An aspartate lies among the mostly small, nonpolar residues of a set of strands, just ahead of a histidine-bearing loop. It marks the binding site on this target, a bacterial IS110-like transposase N-terminal domain-containing protein, and the binder was a nanobody. All structures and binding outcomes here were computed, with none measured at the bench.

Target sequence: MTTRQRSTSSSTDPPVRREVVLGVDTHGEVHVAAVVSLLGKVLGTESFPATAVGYRRLLVWARKLGTVRRAGVEGTGTFGGGLSRYLLAQQIQVFEVNRPL

Starting nanobody: QVQLVESGGGLVQTGDSLRLSCAASGRTSSIFKMGWFRQAPGKERELVAAIGRGGSYIYYADFAKGRFTISRDNAKNMLYLRMSSLKPEDTAVYYCAARGFGSITGDVGTVDYWGQGTQVTVSS

Predicted complex (target, then binder):
């Protein structure tokens, strides 16, 4: 028939979740995170402490909203450095968001 | 949707100070960066200052450094620009602007929301 008949036969695969992008506005004590669809819709926003526990909570929260492959982090060399290193260790691509507007 | 409303403009003398305010309403949790632009008659709109939601990012244009201070109150959804040592060259319509998190995957530098502007006139 057609080459478009590719299907997965695995019934044990997790439910398909949409890919999302994580955006983080950083501060010395608190990071504000948003999960954004590939079409630009903000699916949620939440604040987390700028601590190791906060980084874990942030990523757990983000993954509830979709598959996180990329994250835009403000200030990767300053307030966002700890978060950026954590995300990289979780094999998430980090890009810096530092344009004025 | 987000709405931005500026206030605080007016006529002042050279050397005076003036504080502009911008009230944000609507889906304000989606706002990432906010800032001020200005446009003088016959000139293009230019960025004055910008600030990130968390405060780690602050930008000033060269003409604003040392004279203008941008600040933000997230609890009140307010953006401010304190302008001091005003000069006739600062005469312009000042616009509040915001970029939402939704633009993080799109074109860099796109402003998502604009206010209607507030006139600042600095007489000599």
């Amino acid at each position: 028939m057609t080459t478009r008949q590719r299907s997965t036969s695995s019934s044990t695969d997790p439910p398909v979740r949409r890919e999302v992008v994580l955006g983080v506005d950083t501060h010395g004590e608190v990071h504000v995170a948003a999960v954004v669809s590939l079409l630009g819709k903000v699916l949620g926003t939440e604040s987390f402490p700028a601590t190791a526990v906060g980084y874990r909570r942030l990523l757990v929260w983000a993954r509830k909203l979709g598959t996180v492959r990329r994250a835009g982090v403000e200030g990767t060399g300053t307030f966002g450095g700890g978060l950026s290193r954590y995300l990289l260790a979780q094999q998430i691509q980090v890009f810096e968001v530092n344009r004025p507007l | 949707q987000v709405q931005l409303v500026e206030s605080g403009g007016g006529l002042v003398q050279t050397g005076d100070s003036l504080r502009l305010s911008c009230a944000a309403s609507g889906r304000t949790s989606s706002i990432f960066k906010m800032g001020w632009f200005r446009q003088a008659p016959g000139k293009e709109r230019e960025l004055v200052a910008a600030i990130g939601r968390g405060g780690s990012y602050i930008y000033y244009a060269d003409f604003a450094k040392g004279r203008f201070t941008i600040s933000r109150d997230n609890a009140k959804n307010m953006l401010y620009l304190r302008m001091s040592s005003l000069k006739p060259e600062d005469t312009a319509v000042y616009y509040c602007a915001a970029r939402g998190f939704g633009s993080i995957t799109g074109d860099v530098g796109t402003v998502d929301y604009w206010g209607q502007g507030t006139q600042v006139t600095v007489s000599s």

Numbering runs sequentially along each chain, without an antibody scheme. In the starting model, the binder's CDR2 met that aspartate, Asp25, and the loop after it. CDR3 lay across the strands, and framework residues helped cradle the target's Pro100 and Leu101. The starting design was the first running best.

## Mutant 1

Gly35→Met + Arg53→Asn + Gly54→Leu changed a glycine that grazed the target's Leu101 and two CDR2 residues whose backbones hydrogen-bonded to its Asp25. Arg53 also leaned on the target's Val32, and Gly54 bonded to its His27. With these substitutions introduced, the predicted verdict for binding was impairment. The mutant could not be placed reliably, and no single substitution could be blamed.

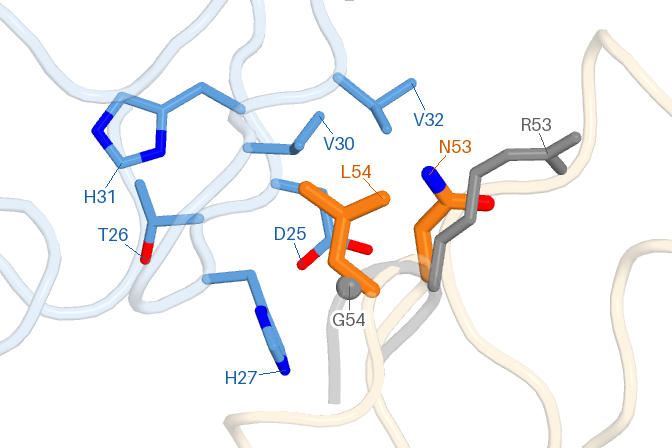
Gly54→Leu and Arg53→Asn overlaid on the earlier pose, with old side chains gray, new ones orange and target residues, including Asp25, His27 and Val32, blue. These views use one predicted model apiece and draw its polar contacts as dashes; the text follows the consensus of the predictions, so the two can differ.

## Mutant 2

Gly35→Asp + Gly54→Ala + Gly109→Asp replaced the glycine near the target's Leu101, the one bonded to its Asp25 and His27, and one paired backbone to backbone with Leu101. The computed binding call was weaker than the running best. No trustworthy pose emerged. A charge at the normally buried position 35 may have been costly, but it was not tested alone.

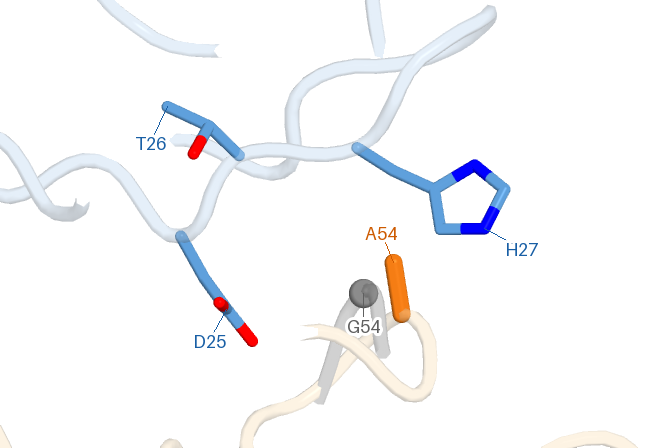
Gly54→Ala overlaid on the earlier pose, beside the target's Asp25, Thr26 and His27.

## Mutant 3

Gly55→Lys put a long, charged side chain on a CDR2 residue that only brushed the target's His27. Predicted engagement remained about steady. Lys55 found no lasting partner and probably pointed into solvent. Elsewhere, the binder's Lys33 gained a hydrogen bond to the backbone of the target's Val97, while its Ala50 lost touch with the target's Leu101. The lysine was not kept.

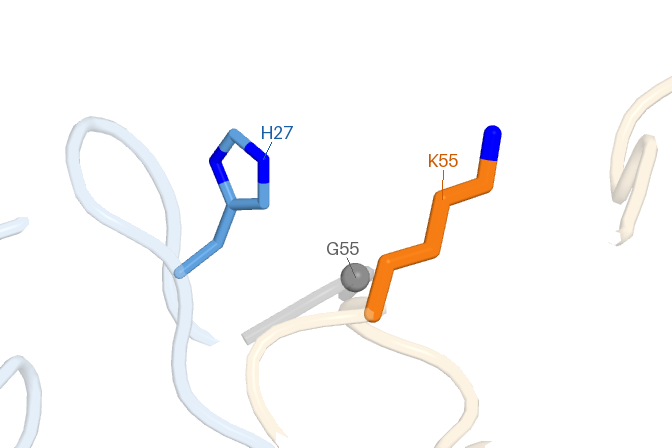
Gly55→Lys near the target's His27.

## Mutant 4

Ser56→Tyr enlarged a residue that hydrogen-bonded to both the backbone and side chain of the target's Thr26 and rested against its Phe79. In a word, the prediction was worse. The complex had no dependable pose. Tyrosine has a hydroxyl too, but probably holds it too far out to replace serine's short-range bonds.

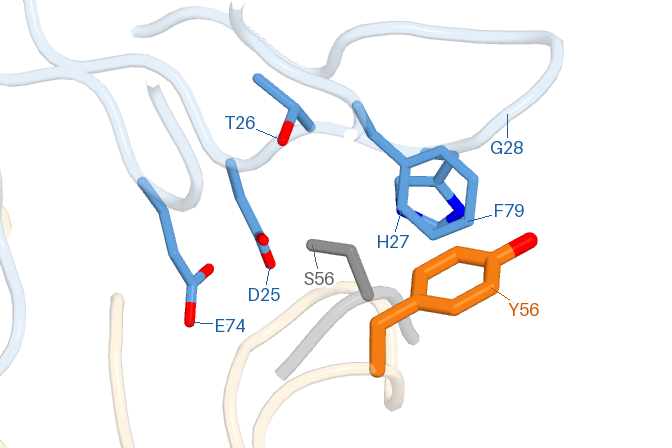
Ser56→Tyr among the target's Thr26, His27, Glu74 and Phe79.

## Mutant 5

Ile31→Leu + Arg53→Trp + Gly100→Asn altered two binder residues without stable target contacts, plus the arginine lying against the target's Asp25 and Val32. Binding was predicted to suffer, and the pose was uncertain. Losing Arg53, the only direct contact, was a plausible cause, though the other substitutions could have reshaped their loops.

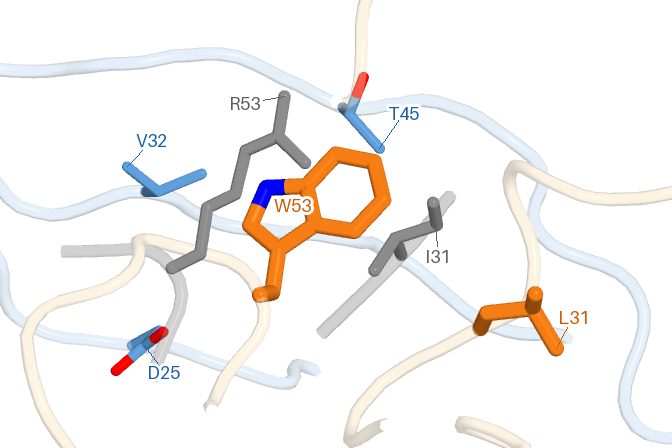
Arg53→Trp and Ile31→Leu with the target's Asp25, Val32 and Thr45.

## Mutant 6

Ser56→Trp again replaced the serine that bonded to the target's Thr26 beside its Phe79. Relative to the running best, modelled binding weakened. This mutant also lacked a credible pose. Taken with the tyrosine result, it suggested a tight, polar spot with little room for an aromatic ring.

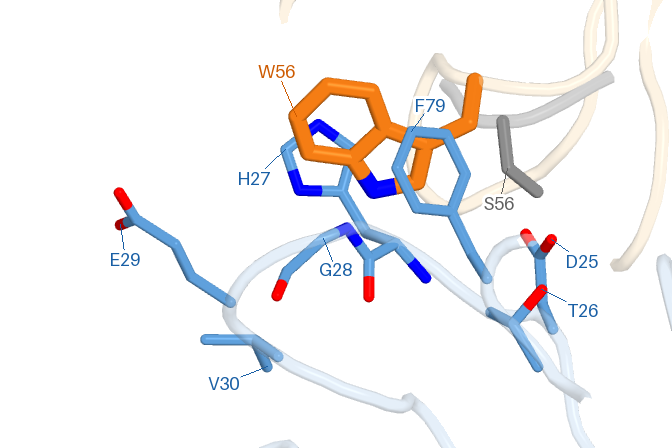
Ser56→Trp overlaid on the earlier pose, near the target's Thr26, His27 and Phe79.

## Mutant 7

Phe101→Trp enlarged the CDR3 ring that sat over the target's Gly23 and Ala34. Predicted engagement intensified, and this mutant became the running best. Trp101 kept both contacts and extended to the target's Val24 and Asp25, although the binder's Ile104 slipped off the target's Gly72. Glycine and alanine leave a hollow on a sheet, which the broader indole probably filled more completely.

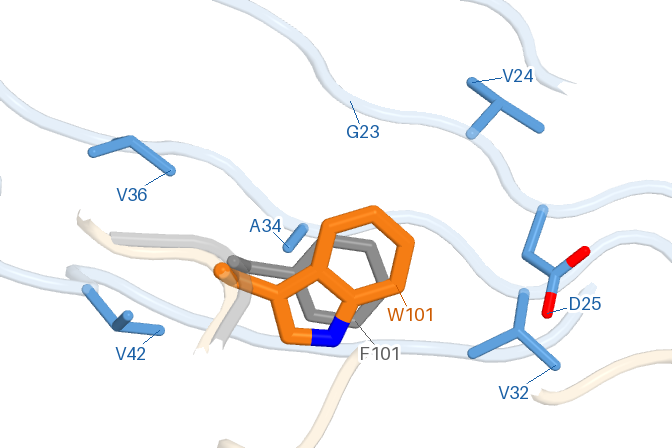
Phe101→Trp by the target's Gly23, Val24, Asp25 and Ala34.

## Mutant 8

Gly54→Leu, this time alone, added a side chain where the binder's backbone bonded to the target's Asp25 and His27. The prediction came out far better, and Leu54 joined Trp101 in the running best.

The bond to Asp25 survived and the one to His27 did not, but the leucine nestled against the target's Asp25, Thr26, His27, His31 and Val32. In CDR3, Ile104 regained the target's Gly72 and Thr105 reached its Phe95. Leucine apparently filled a niche that glycine had left empty. In hindsight, mutant 1's result probably came from its other substitutions, though it also lacked Trp101.

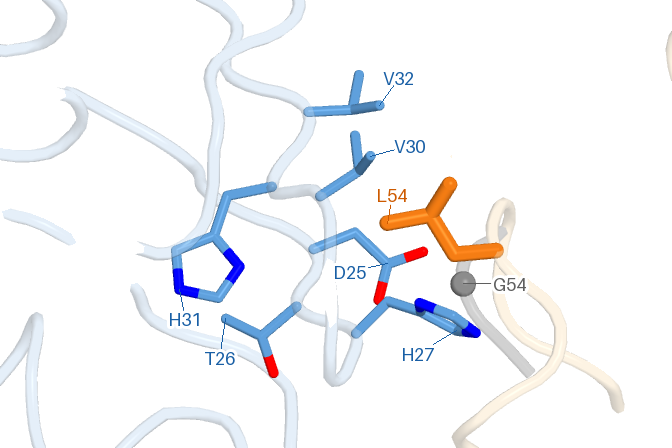
Gly54→Leu against the target's Asp25, Thr26, His27, His31 and Val32.

## Mutant 9

Gly102→Arg + Ile104→Leu + Gly109→Glu reworked CDR3. Gly102 had skimmed the target's Val36, Gly40 and Val42, Ile104 had covered its Gly23, Gly72 and Val97, and Gly109 by now only grazed its Leu101. The computed verdict was improvement, and all three were carried forward.

Arg102 lay against the target's Gly40, Leu104 moved to its Phe95, and Glu109 had no stable contact. The binder's Thr105 traded Phe95 for Val36. Its Thr110 took over from Val108 against the target's Arg99 and hydrogen-bonded to the Leu101 backbone. The loop seemed to have resettled as a whole, so no one substitution earned the credit.

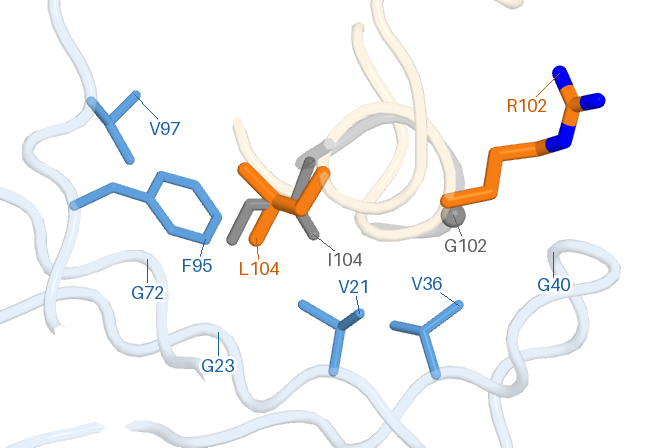
Ile104→Leu and Gly102→Arg with target residues including Val36, Gly40, Phe95 and Val97.

## Mutant 10

Arg102→Leu removed the charge from the residue resting on the target's Gly40. The predicted binding call was much weaker than the running best. Leu102 still touched Gly40, while the binder's Leu104 lost the target's Phe95. These small shifts hardly explained so large a drop. Arginine's length or polar tip may have helped hold CDR3 in place.

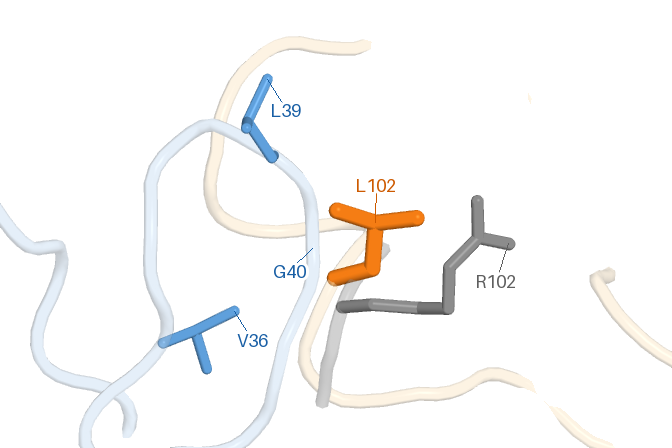
Arg102→Leu near the target's Val36, Leu39 and Gly40.

## Mutant 11

Tyr57→Arg + Trp101→Tyr + Leu104→Asn changed the ring against the target's Glu74 and Pro100, the indole over its Gly23 and Ala34, and the leucine on its Phe95. Modelled engagement faded sharply, and no reliable pose remained. Each substitution made a packing residue more polar, which plausibly suited this largely nonpolar surface poorly, but their effects could not be separated.

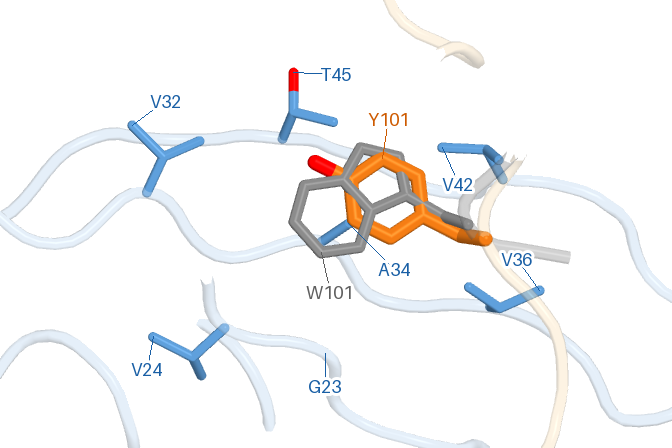
Trp101→Tyr overlaid on the earlier pose, by the target's Gly23, Val24, Val32 and Ala34.

## Mutant 12

Arg27→Leu altered a CDR1 residue in only glancing contact with the target's Val42. The prediction was best summed up as neutral. Leu27 made no persistent contact, though the binder's Trp101 now touched Val42. The position was probably too peripheral to matter, and Arg27 stayed.

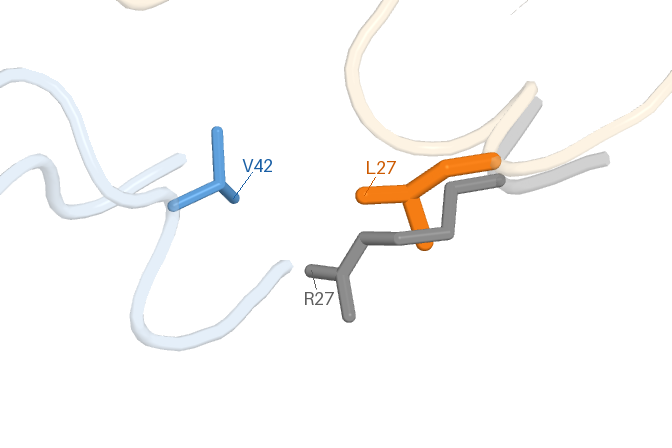
Arg27→Leu near the target's Val42.

## Mutant 13

Trp101→Phe restored the original ring in place of the indole spanning the target's Gly23, Val24, Asp25 and Ala34. The predicted result was severe impairment. Phe101 retained only Gly23 and Ala34. The binder's Thr110 also let go of the target's Arg99 and Leu101, while the binder's own Arg99 bonded to that leucine's backbone. As in mutant 7, the hollow appeared to favor the larger ring.

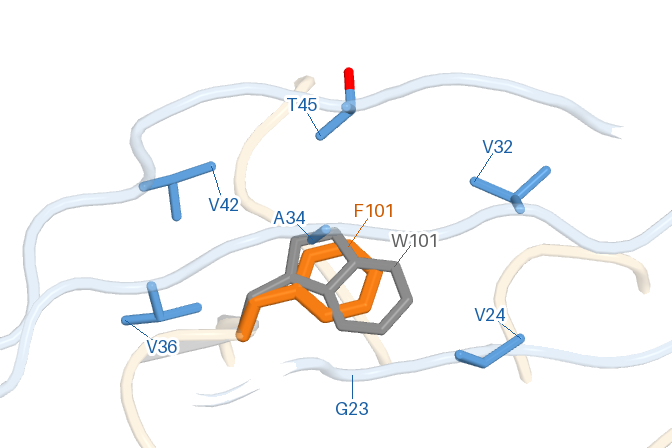
Trp101→Phe by the target's Gly23, Val24 and Ala34.

## Mutant 14

Arg53→Leu replaced the residue that lay along the target's Asp25 and bonded to it through the backbone. Computed binding fell far below the running best. Leu53 touched the target's Val32 instead, and the neighboring Leu54 also lost its bond to Asp25. Farther off, the binder's Phe32 swapped the target's Val97 for Glu74, among other shifts.

Arginine probably positioned CDR2 against the aspartate. Its positive charge may have helped, although no salt bridge was seen. This also fitted the asparagine and tryptophan results in mutants 1 and 5.

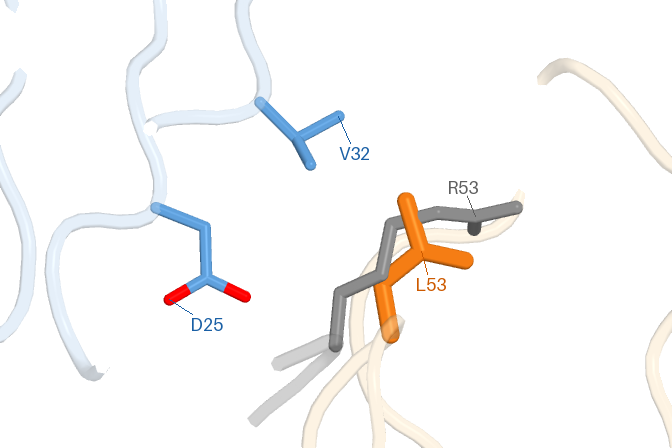
Arg53→Leu beside the target's Asp25 and Val32.

## Mutant 15

Tyr57→His + Leu104→Trp + Val111→Ile changed residues that respectively met the target's Glu74 and Pro100, leaned on its Phe95, and brushed its Leu101. Engagement was predicted to fade.

His57 kept Glu74 and hydrogen-bonded to the target's Thr26 but left Pro100. Trp104 spread over the target's Gly23, Gly72, Phe95 and Val97, and Ile111 settled against its Leu101. However, the binder's Phe32 lost the target's Asp25 and Val97, and its Ala50 lost Pro100. The new contacts may have come at the expense of more useful ones, with no single substitution clearly responsible.

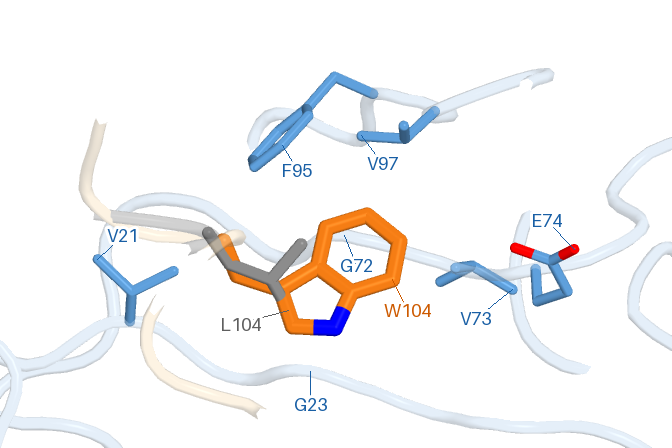
Leu104→Trp among the target's Gly23, Gly72, Phe95 and Val97.

## Mutant 16

Tyr57→Phe removed the hydroxyl from the ring against the target's Glu74 and Pro100. In a word, the prediction was unchanged, and Tyr57 stayed. Phe57 kept both contacts, suggesting that the ring did the work. The binder's Thr110 lost the target's Arg99 and Leu101 at no evident cost, so the same loss probably did not explain mutant 13.

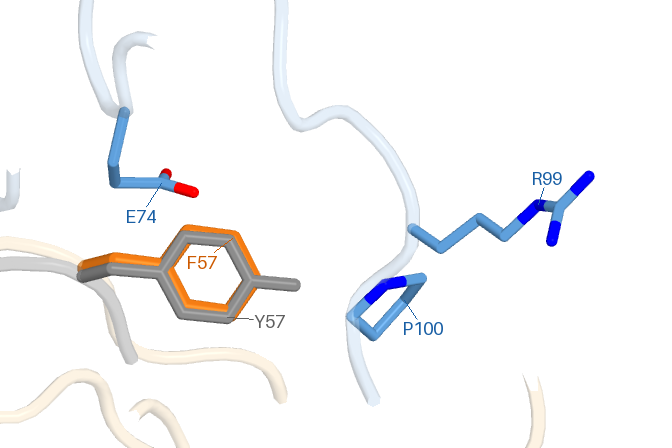
Tyr57→Phe with the target's Glu74, Arg99 and Pro100.

## What the predictions favored

The best design overall was mutant 9, carrying Gly54→Leu + Phe101→Trp + Gly102→Arg + Ile104→Leu + Gly109→Glu. It was predicted to bind far better than the starting design, with a confidently modelled interface.

Final nanobody: QVQLVESGGGLVQTGDSLRLSCAASGRTSSIFKMGWFRQAPGKERELVAAIGRLGSYIYYADFAKGRFTISRDNAKNMLYLRMSSLKPEDTAVYYCAARGWRSLTGDVETVDYWGQGTQVTVSS

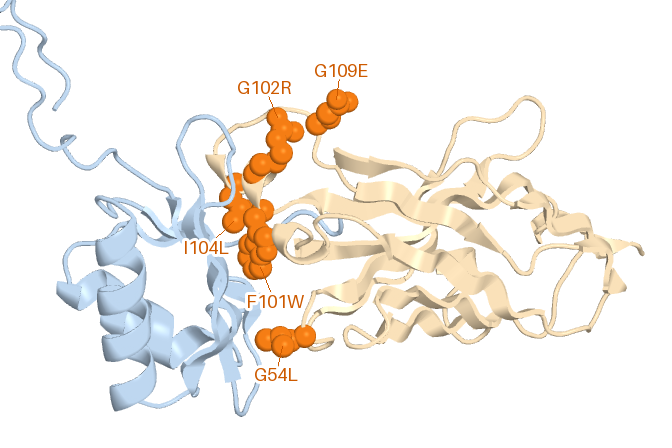
The final complex, with the target pale blue, the binder pale orange and side chains that differ from the start shown as orange spheres.

The predictions favored filling two spaces on either side of the target's Asp25: leucine at binder position 54, against the loop around the target's His27, and tryptophan at 101, over its Gly23 and Ala34. They also favored arginine at 53 along Asp25, a small hydrogen-bonding serine at 56 for the target's Thr26, and arginine over leucine at 102 by its Gly40.

Either tyrosine or phenylalanine served at 57, against the target's Glu74 and Pro100. Leucine at 104 met the target's Phe95, though it was never tested alone. The binder's Phe37, Leu47, Ala50 and Tyr59 cradled the target's Pro100 and Leu101, and its Lys33 formed a salt bridge with Glu74, but none of these was varied.

Substitutions at peripheral positions 27 and 55 made little predicted difference. The predictions argued against bulky aromatics at 56, a smaller ring at 101, replacing Arg53, and leucine at 102.